# Designing a minibinder for a clostridial nucleotidyl transferase domain

A helix lying across this site meets mixed chemistry: exposed aromatic and aliphatic side chains, a strand with accessible backbone, and several aspartates. The problem is to cover the greasy surface without leaving the polar groups short of partners.

The target is a polymerase nucleotidyl transferase domain-containing protein from Clostridia. All structures and binding outcomes here are computed, and none comes from an assay.

Target sequence: MSPNQKAIDIARLYVETLRKKNLPIKSVILFGSQARGDYESDSDIDVLVVTEKLDAKIREVILNEAFEISLDKDVVLIPLIYDLEKFESPLFRSGPLYQSISREGIIILAYPHFRG

Starting binder, 66 residues: HEEREEKEREIEEIASKFNRRELIRLRILIKQEIYQNGYEPDDEESEDKIVEIAYRVAKAFAEEIQ

Folding the sequences together gives this model.
Amino acid sequence: MSPNQKAIDIARLYVETLRKKNLPIKSVILFGSQARGDYESDSDIDVLVVTEKLDAKIREVILNEAFEISLDKDVVLIPLIYDLEKFESPLFRSGPLYQSISREGIIILAYPHFRG
Amino acid sequence: HEEREEKEREIEEIASKFNRRELIRLRILIKQEIYQNGYEPDDEESEDKIVEIAYRVAKAFAEEIQ
């Protein structure tokens, strides 16, 4: 199964919009069916967004940009938003989501110390 | 199983009244809540919990935009 190139391109666009907002984004990783290649035409585009810090304003911008891209591109772009503390936490790192992302995820924006 | 299927139908009924912008926003909110509760959206073993989360979020969203 091949990853969805359209989803990759949309995720790259998303990174560009977040960078223009000067958000402290450290990593963006495409995961789920779009990354595995078993997507359907109406499948969500799931991305993990890792920020250096996270507050209500940062979360609101990340969600709003995903919403605007979803409208513009006629897709459903779903960010899962973690700060570095949660992303590096043993609880997350030992869980099934981290294992799936490590196995099947496609890195759109690299986190320098990301080890799968 | 019957109770979960009924909740799924209620979610569809609630969502049938939303325009496209509202449906996209609702779907984002639902998946955020599923992930925050430690589930993956397609986890078959947690299907009852996932549907309950989706139901609660859909009802709250409908009340907010009323």

The binder initially docks through its second helix. Each round mutates the running best and is compared with it. Mutations always refer to binder residues.

## Round 1: R25->K, R27->Y, Q32->R

These three mutations are predicted to weaken binding greatly, and the starting design stays. In it, R25 rests against target F67, R27 forms a salt bridge with target D44, and Q32 hydrogen-bonds to the backbone of target P79. The variant has no reliable docked position, so its contacts are unknown. Tyrosine cannot replace the charge of R27, which is one plausible cause.

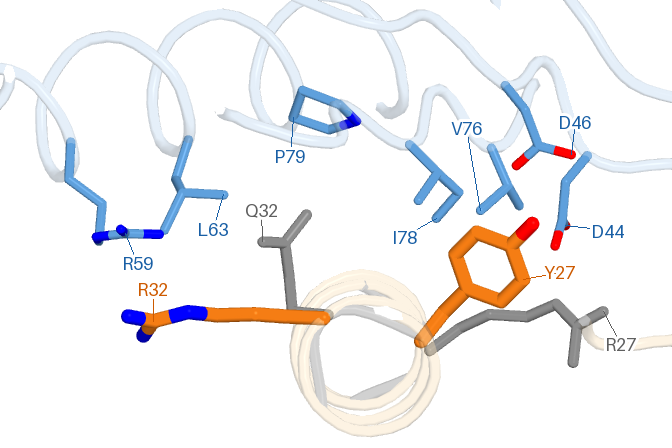
Q32->R and R27->Y overlaid on the earlier pose near target D44, V76 and P79, with old side chains gray, new ones orange and target residues blue. Each close-up shows one of several predicted models, with close polar atoms joined by dashes; the text counts only contacts that most of the models share.

## Round 2: R20->F, R25->K, R27->N

The modelled interaction gets much weaker, and the set is dropped. Again the binder cannot be placed with confidence. The mutations remove the arginines that pair with target D74 and D44. Both rounds so far alter positions 25 and 27, so neither can be blamed alone.

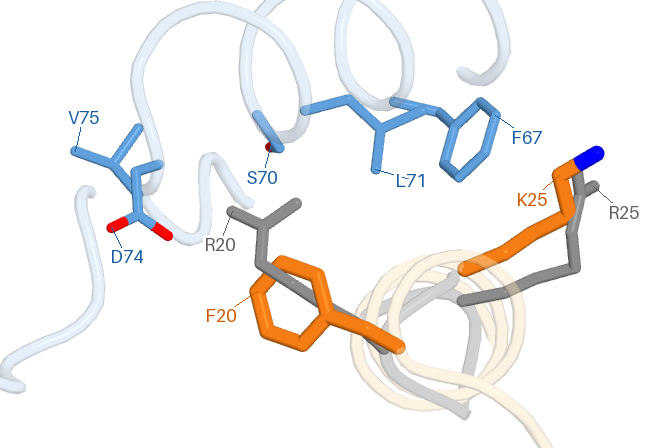
R20->F and R25->K near target F67, S70, L71 and D74.

## Round 3: R25->M, Q36->A

This pair is expected to help, and it becomes the running best. Where R25 lies against target F67, M25 reaches both F67 and L63. A flexible, uncharged side chain plausibly suits that hydrophobic patch. A36 gives up only a glancing contact with target R59, though its share of the gain is unknown.

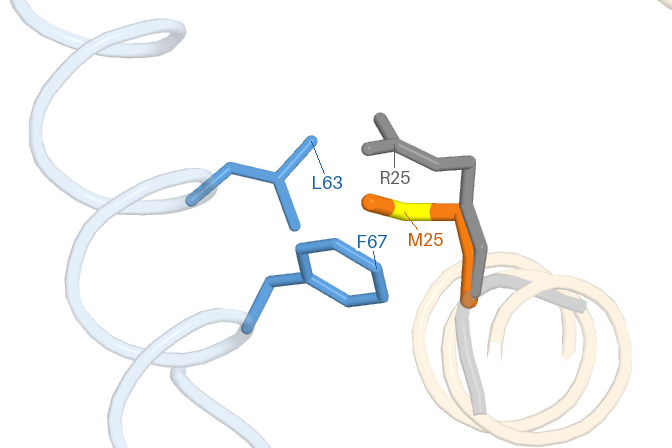
R25->M beside target L63 and F67.

## Round 4: R21->E, Q32->S, F61->Y

The modelled interaction gets stronger, and all three mutations carry forward. E21 still lies against target F67 and L71 despite the reversed charge. S32 keeps the hydrogen bond to the target P79 backbone, and Y61, in the third helix, stays off the interface.

Meanwhile binder Y35 gains a hydrogen bond to target D46 and packs against D46 and I78, although M25 loses target L63 and R20 loses target L71. The smaller serine may let the helix settle differently, but no variant tests that separately.

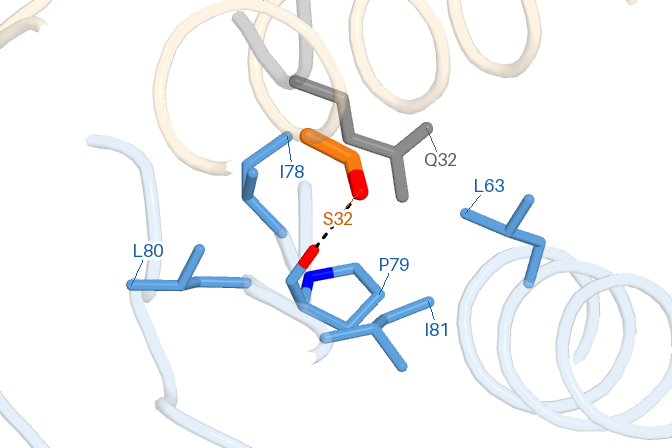
Q32->S near target I78, P79, L80 and I81.

## Round 5: R20->N, E40->M

Predicted binding is essentially unchanged, so the running best stands. N20 loses the salt bridge to target D74, while M40, in a loop, touches target L97 as glutamate does. The bridge appears dispensable, unless methionine offsets its loss.

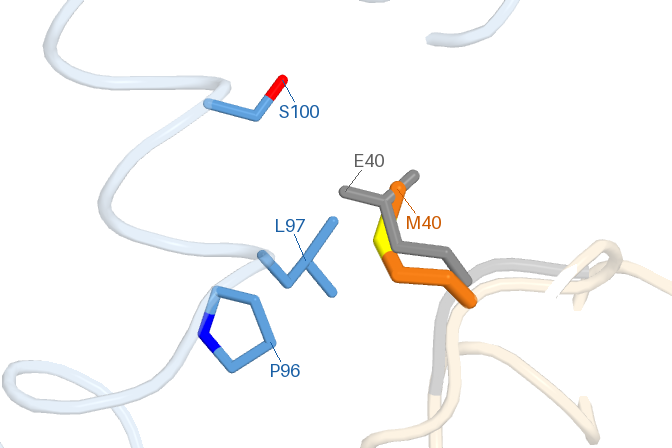
E40->M beside target P96, L97 and S100.

## Round 6: H1->N, R20->Y, E47->Q

Together these are predicted to strengthen binding, giving a new running best. Y20 trades the salt bridge for a light brush with target L71 and D74, and binder I24 gains contact with L71. Positions 1 and 47 have no lasting contact before or after. Better packing around L71 may contribute, but the contacts explain the gain only weakly.

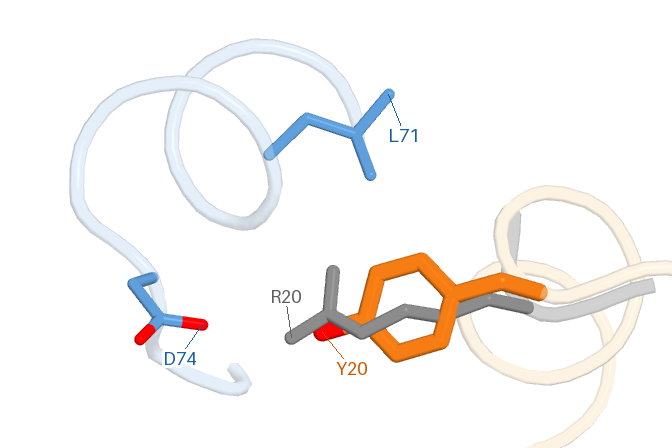
R20->Y beside target L71 and D74.

## Round 7: E21->D, I24->N, K31->N

This combination is expected to hurt badly and is discarded. No dependable pose emerges. In the running best, E21 and I24 cover target F67 and L71, and K31 pairs with target D44 and D46. Short polar replacements probably sacrifice both hydrophobic cover and charge pairing.

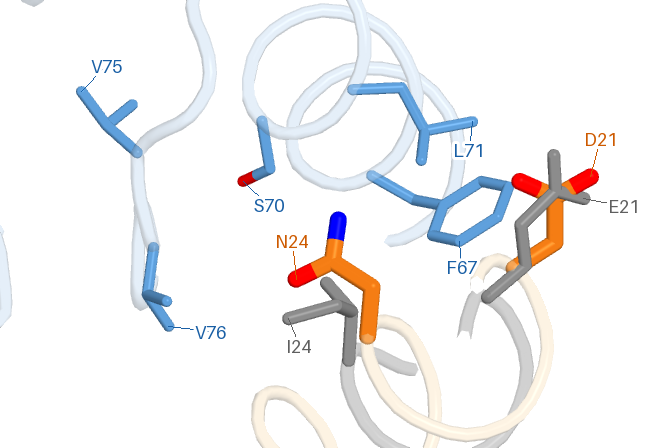
I24->N and E21->D near target F67, S70 and L71.

## Round 8: E22->Q, E52->A

The modelled interaction holds about level, and neither mutation is kept. These positions, in the second and third helices, do not engage the target with either side chain.

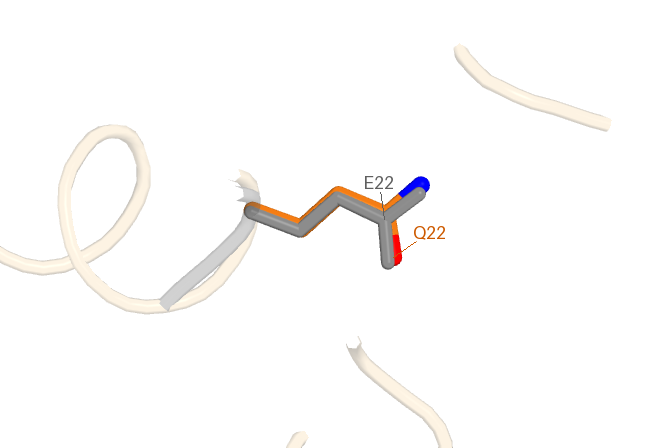
E22->Q, with no target residue close enough to draw.

## Round 9: E21->F, K31->W, E40->M

The modelled interaction gets weaker, leaving the running best in place. W31 retains contact with target I78 but loses the salt bridges to D44 and D46. F21, though more hydrophobic than glutamate, touches target L71 without F67. M40 stays against target L97. The lost charge pairing is a likely cost.

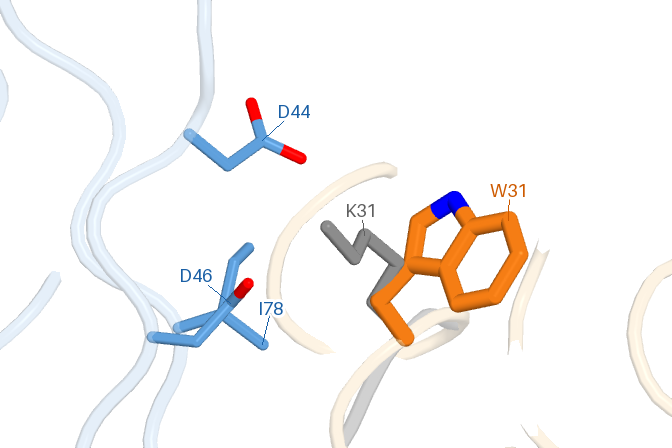
K31->W beside target D44, D46 and I78.

## Round 10: E21->P, I28->L, E40->M

These mutations are predicted to weaken binding and are not adopted. P21 keeps target F67 and L71, L28 adds target A66 to F67 and I78, and M40 adds target P96. Binder Y20 gains target L71 as I24 loses it. The wider contacts do not explain the decline; proline, which lacks a backbone NH, may disturb the helix.

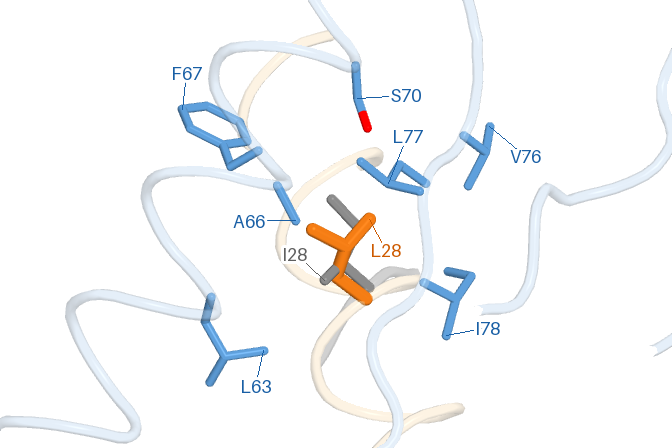
I28->L among target A66, F67 and I78.

## Round 11: Y20->W, K31->L

The pair is expected to hurt severely, so the running best stays. W20 settles against target L71, but L31 keeps only target I78, and binder E40 loses target L97. Leucine can mimic the hydrocarbon stem of lysine but not its charged tip, which suggests again that the aspartates need a cation.

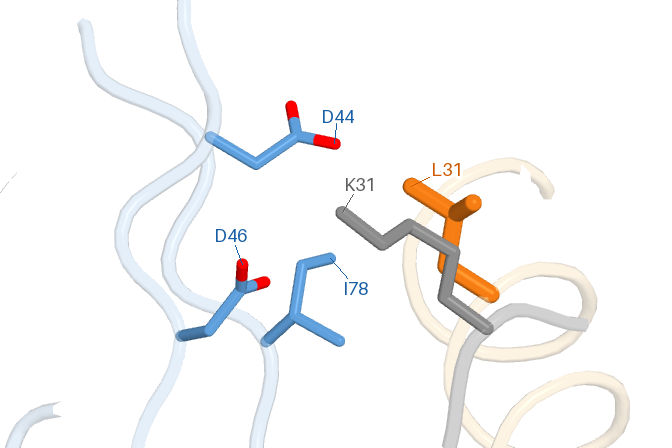
K31->L beside target D44, D46 and I78.

## Round 12: E40->D, V51->A, E64->M

Predicted binding hardly moves, and the set is left behind. The shorter side chain at binder position 40 no longer reaches target L97, so that contact seems minor. Positions 51 and 64, in the third helix, remain off the interface.

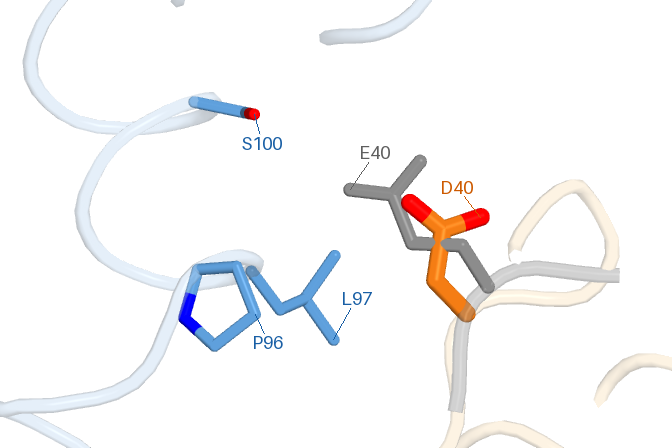
E40->D near target P96, L97 and S100.

## Round 13: M25->W, I28->Y, A36->Y

With these mutations the modelled interaction gets far weaker, and they are rejected. The binder shifts on the target. W25 moves from target F67 to L63. Y28 leaves target F67 and I78 for L63, I81 and a hydrogen bond to R59. Y36 lacks the backbone hydrogen bond that A36 by now makes to target K86. Binder Y20 finds new contacts, but E21 and I24 lose target L71, and K31 loses target I78. The large rings probably do not fit the original arrangement.

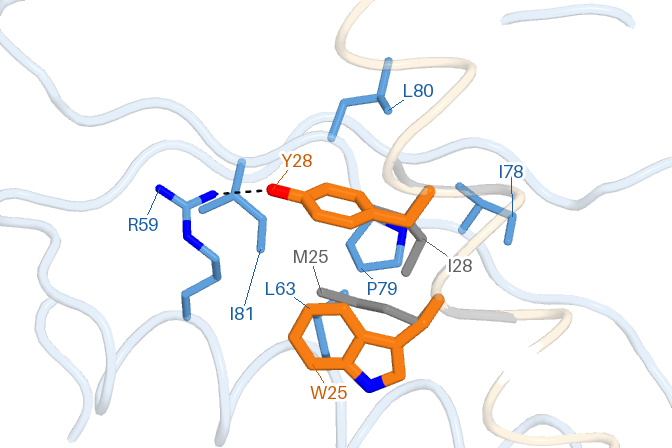
I28->Y and M25->W near target R59, L63, I78 and I81, with the old binder overlaid on the new pose.

## Round 14: E2->N, E6->R

The prediction is much the same as for the running best, which is retained. Both positions lie in the first helix and have no persistent target contact, even with the charge reversed at position 6.

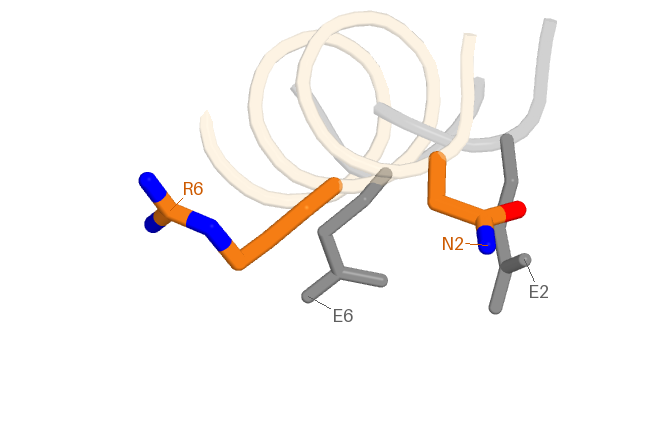
E2->N and E6->R, with no target residue close enough to draw.

## Round 15: I24->M, K31->Q, Y35->F

This set is predicted to weaken binding and is not kept. M24 extends its contacts to target S70 and V76, but Q31 loses both salt bridges. F35 keeps most of the tyrosine's packing while losing target L97, the hydrogen bond to D46 and the backbone hydrogen bond to Y82. Binder E40 also loses L97. Added packing apparently cannot repay the loss of polar partners for the aspartates.

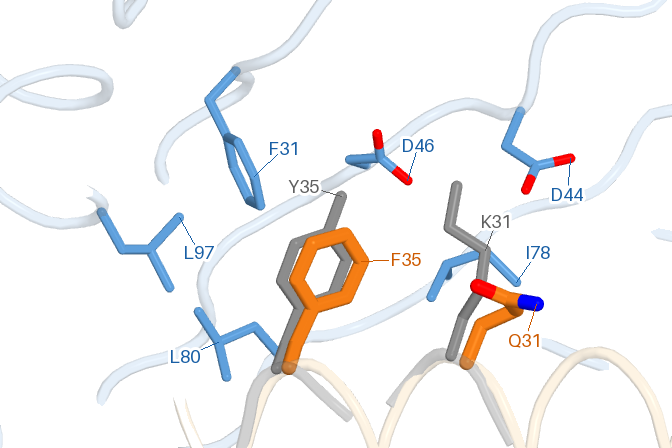
Y35->F and K31->Q near target F31, D44, D46, I78 and L80.

## Round 16: E3->L, E52->A

The modelled interaction is about as strong as before, and the running best stands. Neither position, in the first or third helix, engages the target before or after mutation.

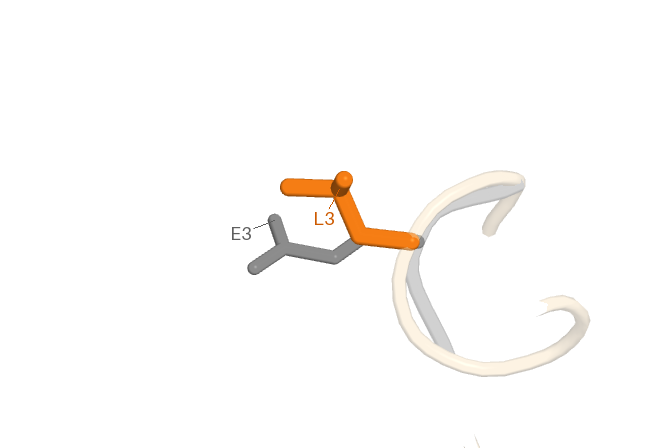
E3->L, with no target residue close enough to draw.

## The final design

The overall best is the round 6 design, carrying H1->N, R20->Y, R21->E, R25->M, Q32->S, Q36->A, E47->Q and F61->Y. Its predicted binding is much stronger than the start's, and its interface is modelled with confidence.

Final sequence: NEEREEKEREIEEIASKFNYEELIMLRILIKSEIYANGYEPDDEESQDKIVEIAYRVAKAYAEEIQ

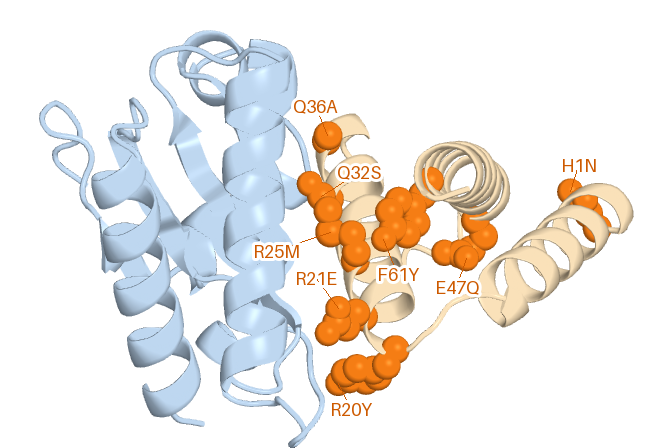
The final complex, with the target pale blue, the binder pale orange and side chains that differ from the start as orange spheres.

## What this target wants from a binder

The predictions favor a helix that combines hydrophobic cover with positive charge. Binder I24, M25 and I28 supply moderately sized nonpolar side chains around target F67, L71 and I78, with the stem of E21 alongside. Binder R27 pairs with target D44, and K31 with both D44 and D46. Every variant replacing either cation is predicted to bind more weakly, although each also carries other mutations.

Further along, the models favor tyrosine at 35, its ring against target F31, I78, L80 and L97 and its hydroxyl available to D46. Small residues fit at 32 and 36, where serine and alanine hydrogen-bond to target P79 and K86 through backbone groups. Positions 20 and 40 appear more tolerant, and rounds confined to positions off the interface change little.

The predictions argue against uncharged residues at 27 or 31, short polar residues over the hydrophobic patch, and bulky aromatics placed together at 25, 28 and 36.